# Mutating a minibinder against a Vogesella DUF4019 protein

The target is a DUF4019 domain-containing protein from Vogesella, and the sequence here may be just one domain of it. The site combines a helix near the N-terminus with an exposed beta strand. All structures and binding outcomes below come from computational prediction, not measurement.

Target sequence: MPDTFFDRANDHWQQYTLPWLAQLDAGHHAGCWHTAAASLQQAITLADWQAALQALPPRQLRQLLACQHYRQPPAAAPCWVYQCISGNDEHAHRQETLTLQQQADGSWQVAGYFVHSADEQQG

Starting binder, 76 residues: MSERPSLAEIERELRRLARRYGLTLTVREEGGITAFILRADDLSSALIGNPANPPTYRQAYQVAYDTYRRVEAARR

The predicted pose of the binder on its target:
Amino acid sequence: MPDTFFDRANDHWQQYTLPWLAQLDAGHHAGCWHTAAASLQQAITLADWQAALQALPPRQLRQLLACQHYRQPPAAAPCWVYQCISGNDEHAHRQETLTLQQQADGSWQVAGYFVHSADEQQG
Amino acid sequence: MSERPSLAEIERELRRLARRYGLTLTVREEGGITAFILRADDLSSALIGNPANPPTYRQAYQVAYDTYRRVEAARR
Repeated sequence: MPDTFFDRANDHWQQYTLPWLAQLDAGHHAGCWHTAAASLQQAITLADWQAALQALPPRQLRQLLACQHYRQPPAAAPCWVYQCISGNDEHAHRQETLTLQQQADGSWQVAGYFVHSADEQQG
Repeated sequence: MSERPSLAEIERELRRLARRYGLTLTVREEGGITAFILRADDLSSALIGNPANPPTYRQAYQVAYDTYRRVEAARR
């Protein structure tokens, strides 16, 4: 039988994840925080969120590197985790990890956002 | 620089890691993109292979290991 996992991942990435990232890239950092899942808001204050994002260069030309789907995680709502890479052909490539979590109304909200340094990417 | 393995080299490494971690590897190609799908139980992960910008061995290891750790946690 055909495996639909990758098709579903692409659809979800484009429908829910890319619009949030476009808001981030447009500099609407407070809006990103206010529309994020409660778990993200509990993990970082708005002020710290804005300060951290102001310290990072804008990201462009994202390519999806990896995705994970947790249909029945223990004691948690379903989530998708995406890893994408951005930058050019230099050593300064950056990897981002996004976690999206399904809400009770069936919508998806970003529950985690992390930018990896070049050192972390090499291990 | 030759720090970027071919997609064939990535597939070989992922088959080795999948055997080590008890995961199933499925490889799908669509539109010039390769998806390396790792599975166990209700967890699915994909590493995306674009021949113009293939993943590194480190990235392949991280995806396989993260999948393994989450499967282990879910089985507890």

The binder's third strand pairs with the target's through backbone hydrogen bonds, from Ser44 to target His69, Ala46 to Cys67 and Ile48 to Leu65. Its second strand covers the target's Phe5 and Phe6. Each variant is built on the current lead and compared with it.

## S45H and R58H

Together, S45H and R58H are expected to reduce affinity. The binder's Ser45, in strand 3, hydrogen bonds to target Gln68, while Arg58, in helix 2, rests against target Gln122. The variant has no reliable modelled placement, so neither mutation can be singled out.

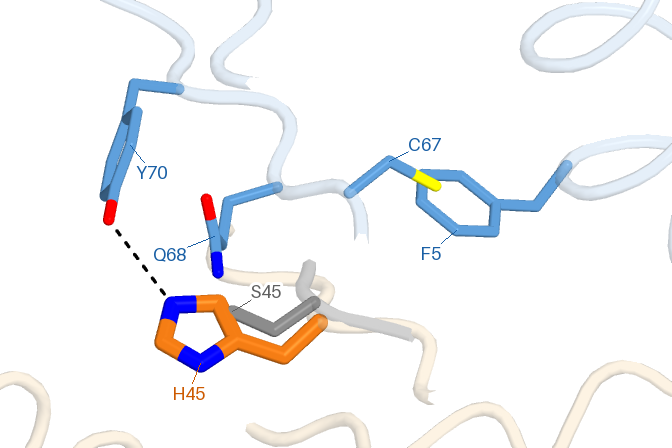
S45H near target Gln68 and Tyr70, with the old side chain gray, the new one orange and target residues blue. The close-ups each come from a single predicted structure, whose polar contacts are dashed; a bond that most other predictions lack is treated as absent in the text.

## I37L and Q62N

Computed binding goes down with I37L and Q62N. The binder's Ile37, in strand 2, lies against target Phe5, whereas Gln62 in helix 2 has no consistent partner. Leucine might fit the strand less well, but the predicted complex is too uncertain to tell.

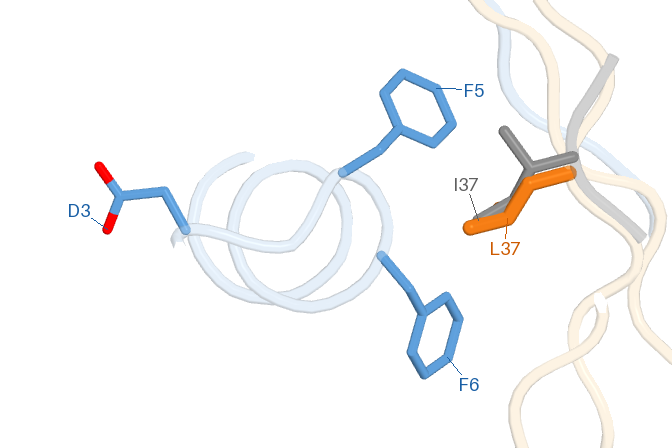
I37L with target Asp3, Phe5 and Phe6.

## I33F

I33F is predicted to be damaging. The binder's Ile33, in strand 2, contacts target Phe6, and an aromatic ring may be too bulky there. No dependable binding geometry emerges to check that idea.

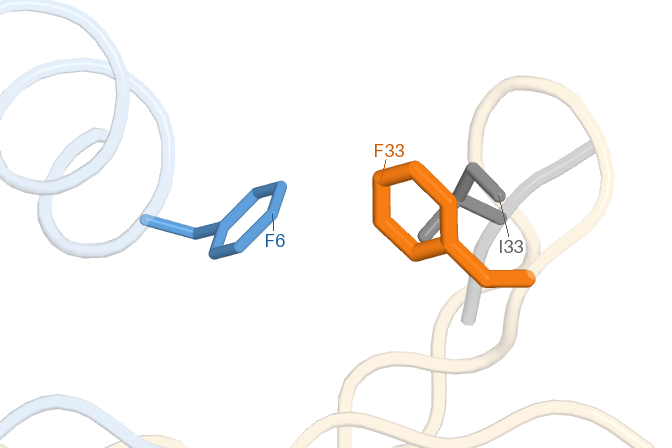
I33F beside target Phe6.

## L43Y and A74R

The L43Y and A74R pair is expected to weaken binding. The binder's Leu43, in strand 3, leans on target Tyr70, and Ala74 in helix 2 grazes target Pro74. Both side chains grow, but the docking becomes uncertain and the cause stays open.

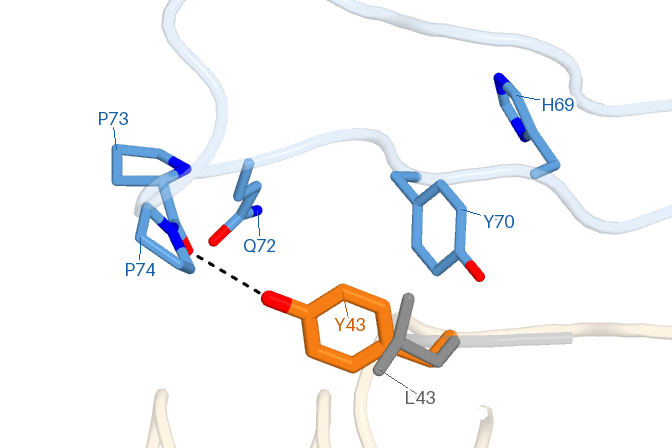
L43Y near target His69, Tyr70 and Pro74.

## R28E and R70M

R28E with R70M is predicted to be tolerated, with little net change, so the starting design remains the lead. In binder strand 1, Glu28 trades arginine's contact with target Asp3 for contact with Thr4 and a hydrogen bond to the Phe6 backbone. In helix 2, Met70 still touches target Tyr70 but loses arginine's hydrogen bond. The binder's Arg39 salt bridge to Asp3 and Leu47 contact with Leu65 also disappear, so gains and losses may cancel.

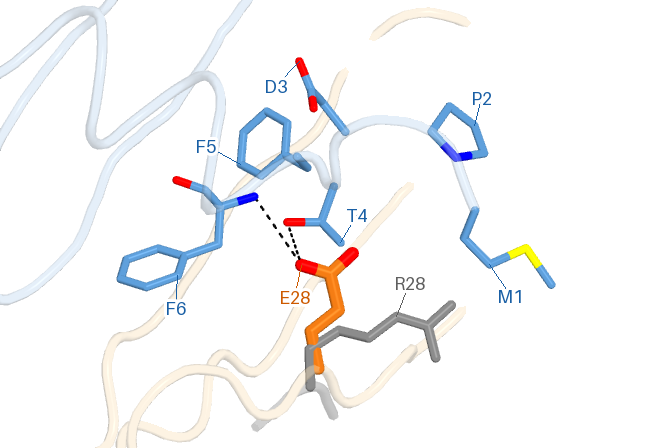
R28E with target Asp3, Thr4 and Phe6.

## L43I

L43I is expected to enhance affinity greatly and becomes the current lead. The binder's residue 43 contacts target Tyr70 both before and after, and Leu47 actually loses its contact with target Leu65, so the contacts don't explain the gain. One possibility is that beta-branched isoleucine, which favors extended backbone, steadies the pairing strand.

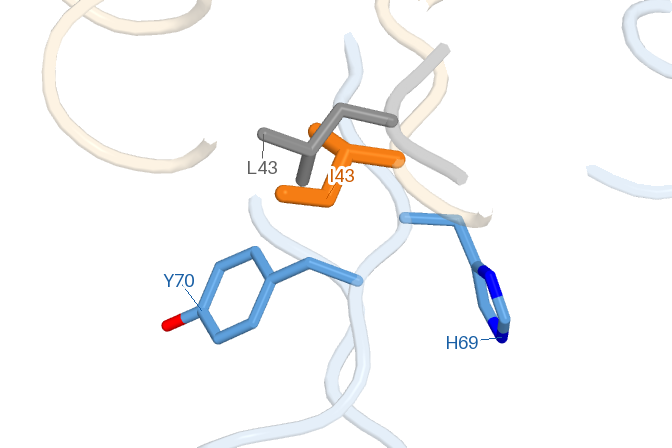
L43I beside target His69 and Tyr70.

## I43V

Computed binding goes up again with I43V, which is carried forward. Valine preserves the contact with target Tyr70 and keeps the beta branch while dropping a carbon. A compact, strand-favoring side chain seems to suit this spot.

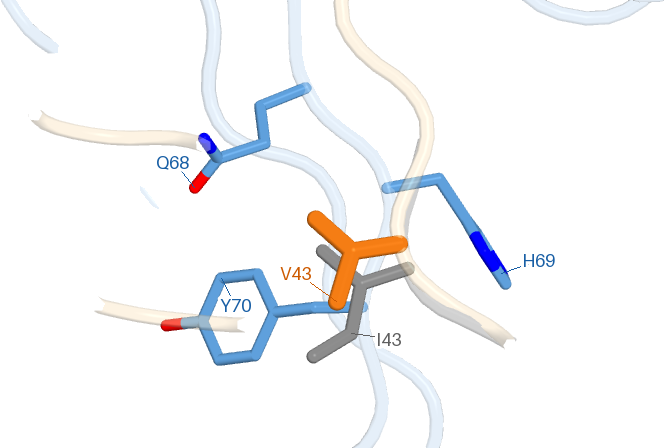
I43V with target Gln68, His69 and Tyr70.

## I33V and A35Q

Combining I33V and A35Q is predicted to be advantageous, and both strand 2 mutations join the lead. Binder residue 33 now has no stable target contact as either isoleucine or valine, while Gln35 meets target Phe6 as alanine did.

Elsewhere, the binder's Ile37 reaches target Asp3, Leu47 regains Leu65, and Glu30 no longer sits near the like-charged Asp7, although Ile48 loses Leu64. A subtle repositioning may be responsible, but neither mutation is tested alone.

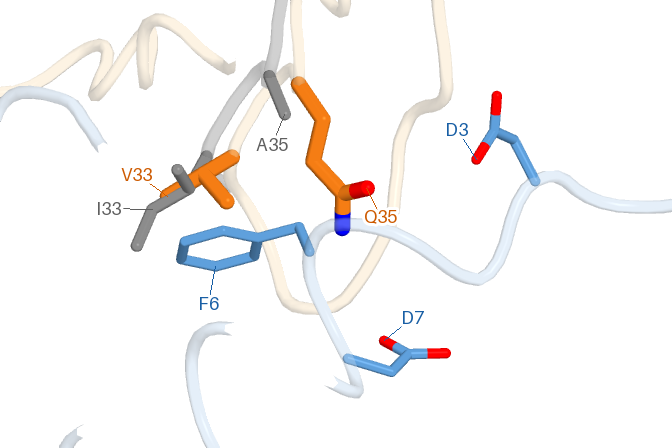
A35Q and I33V near target Asp3, Phe6 and Asp7.

## L47E

L47E is expected to reduce affinity sharply. The binder's Leu47, in strand 3, makes a hydrophobic contact with target Leu65, and with glutamate the complex can't be modelled convincingly. Putting a charge against that nonpolar surface is probably costly.

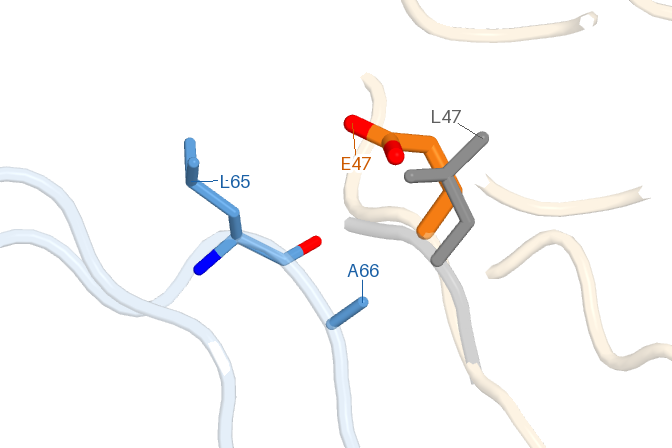
L47E with target Leu65 and Ala66.

## R70L

Computed binding is essentially unchanged by R70L, which is not kept. Leucine retains arginine's contact with target Tyr70 and adds Gln68. Meanwhile the binder's Val43 loses the contact it has by now with Gln68, and Ser45 loses its hydrogen bond there, perhaps making this an even trade.

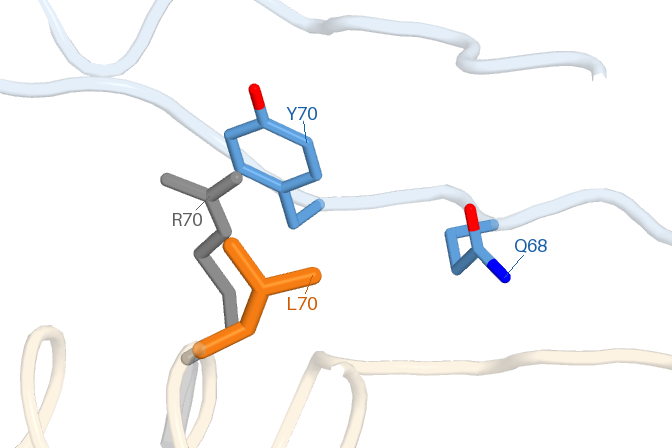
R70L beside target Gln68 and Tyr70.

## R28E

On its own, R28E is predicted to be damaging. In this lead, the binder's Arg28 forms a salt bridge with target Asp7 and hydrogen bonds to the Asp3 backbone, whereas glutamate only brushes Thr4. The binder's Ile37 and Arg39 lose their Asp3 contacts, and Glu30 moves close to Asp7.

Charge reversal beside an acidic patch is the likely problem. The earlier, tolerated R28E came with R70M, in a design where Arg28 had no such salt bridge to lose.

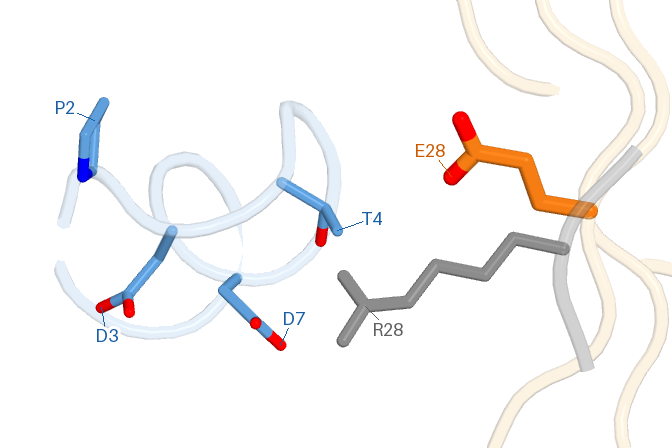
R28E near target Asp3, Thr4 and Asp7.

## R28K and R58Y

Computed binding drops steeply with R28K and R58Y. The binder's Lys28 keeps arginine's bonds to target Asp3 and Asp7, and residue 58 has no consistent partner before or after. The changes show up elsewhere: binder Val43 and Ser45 lose packing against target Gln68, Leu47 loses Leu65, and Glu30 approaches Asp7. Either mutation could be behind this.

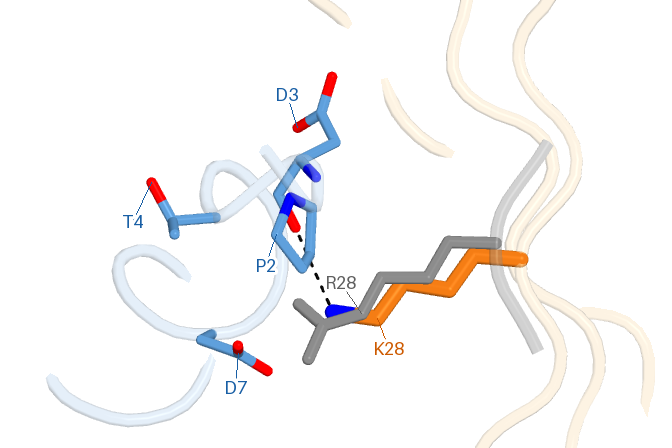
R28K with target Asp3 and Asp7.

## L47F

L47F is predicted to be tolerated, with no clear gain, and the lead keeps leucine. Phenylalanine maintains the contact with target Leu65, and the binder's Ala46 picks up target Phe6. Set beside L47E, this suggests that nonpolar character matters more here than exact shape.

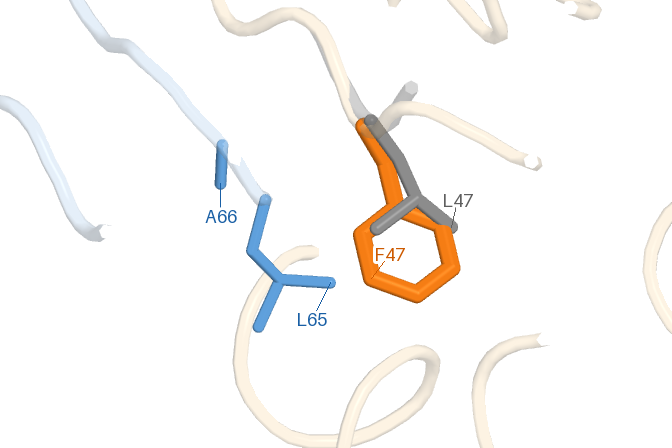
L47F beside target Leu65 and Ala66.

## R39K and R70Y

Affinity is expected to fall with R39K and R70Y. In binder strand 2, Lys39 keeps the salt bridge to target Asp3 and avoids arginine's proximity to target Arg8. The binder's new tyrosine still meets the target's Tyr70. Val43 does lose target Gln68, but that also happens with the neutral R70L, so it is an incomplete explanation.

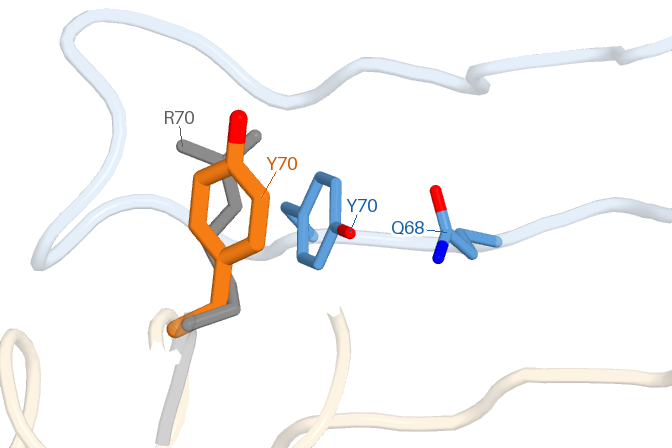
R70Y with target Gln68 and Tyr70.

## P55L and R58L

P55L plus R58L is predicted to be severely damaging. Binder residue 55, in a loop, only skims target Leu65 either way. Leu58 gains contact with target Gln121, while Val43 loses Gln68. Removing proline might loosen the loop. Every variant replacing Arg58 also fares worse, though each carries a second mutation.

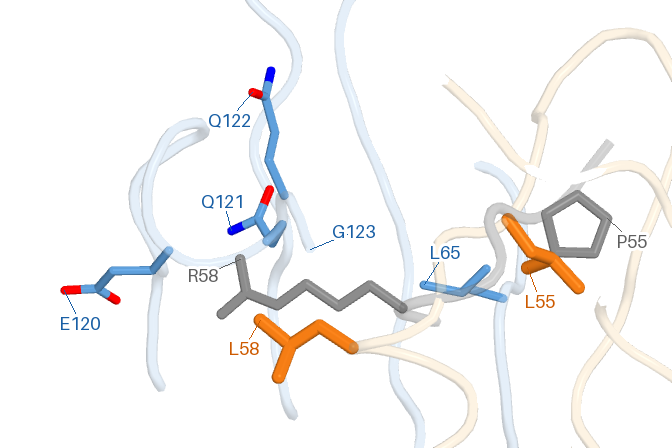
R58L and P55L near target Leu65, Gln121 and Gln122.

## D42P

D42P leaves computed binding about level and is not adopted. This binder loop residue forms a salt bridge with target Arg71 in the starting design, but in the current lead it has only glancing contact with His69 and Tyr70. Proline does the same, so there seems little to lose.

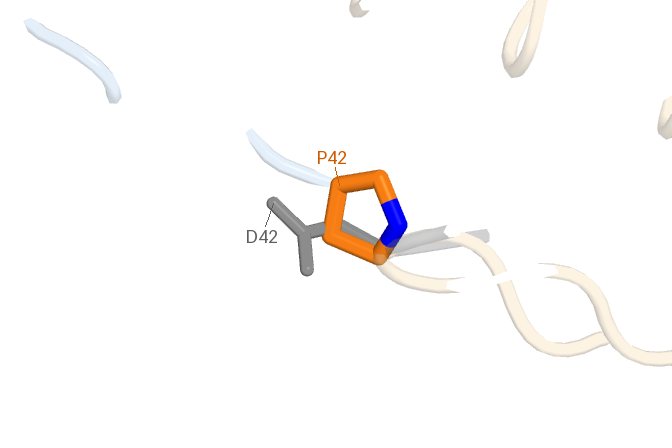
D42P, with no target residue near enough to be drawn.

## S44L

S44L is expected to reduce affinity. In binder strand 3, leucine keeps serine's contact with target Phe5 and backbone hydrogen bond to His69. However, the binder's Ile37 loses both Phe5 and Asp3, Arg28 shifts its hydrogen bond from Asp3 to Thr4, and Glu30 nears Asp7. The larger side chain plausibly pushes its neighbors off the target.

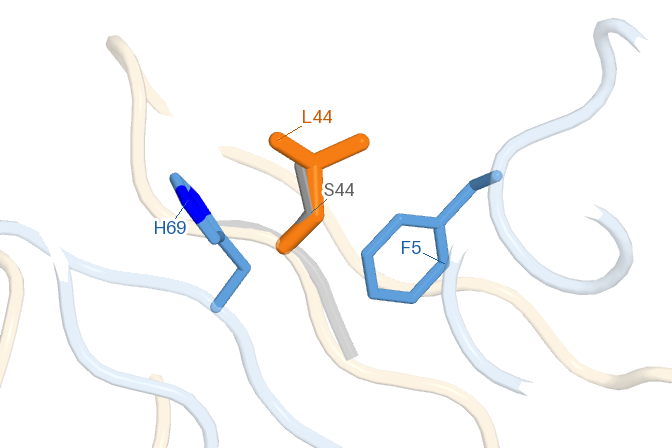
S44L beside target Phe5 and His69.

## The final design and what the target wants

The best design carries I33V, A35Q and L43V. Its predicted binding is far better than the starting design's, and its interface is modelled with confidence.

Final sequence: MSERPSLAEIERELRRLARRYGLTLTVREEGGVTQFILRADDVSSALIGNPANPPTYRQAYQVAYDTYRRVEAARR

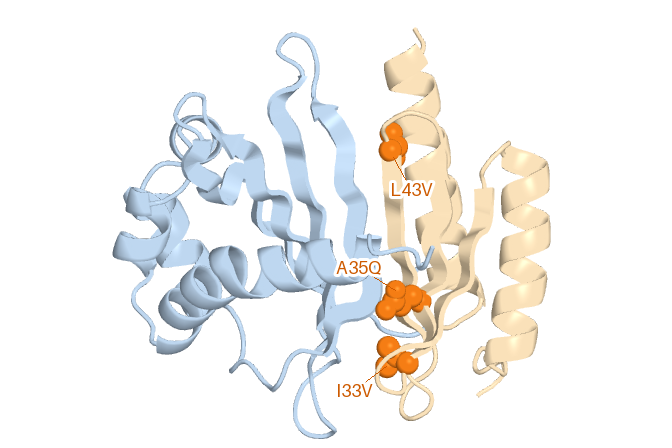
The final complex, with the target pale blue, the binder pale orange and side chains that differ from the start as orange spheres.

The predictions favor a binder that pairs with the target's strand through positions 44, 46 and 48, which also help cover the target's Phe5 and Phe6. Along that binder strand, they prefer a beta-branched residue at 43, valine most of all, serine over leucine at 44, and leucine or phenylalanine at 47 against target Leu65. Ser45 supplies a hydrogen bond to target Gln68.

Facing the target's N-terminal region, the favored design has Gln35 against Phe6 and Ile37 against Phe5, with Arg28 and Arg39 matching the acidic Asp7 and Asp3. Binder position 70, against target Tyr70, accepts arginine or leucine.

The predictions argue against glutamate at binder position 47, glutamate at 28 once the Asp7 salt bridge is present, and extra bulk at 33 or 44. Replacing Arg58 also deserves caution, although that evidence comes only from paired mutations.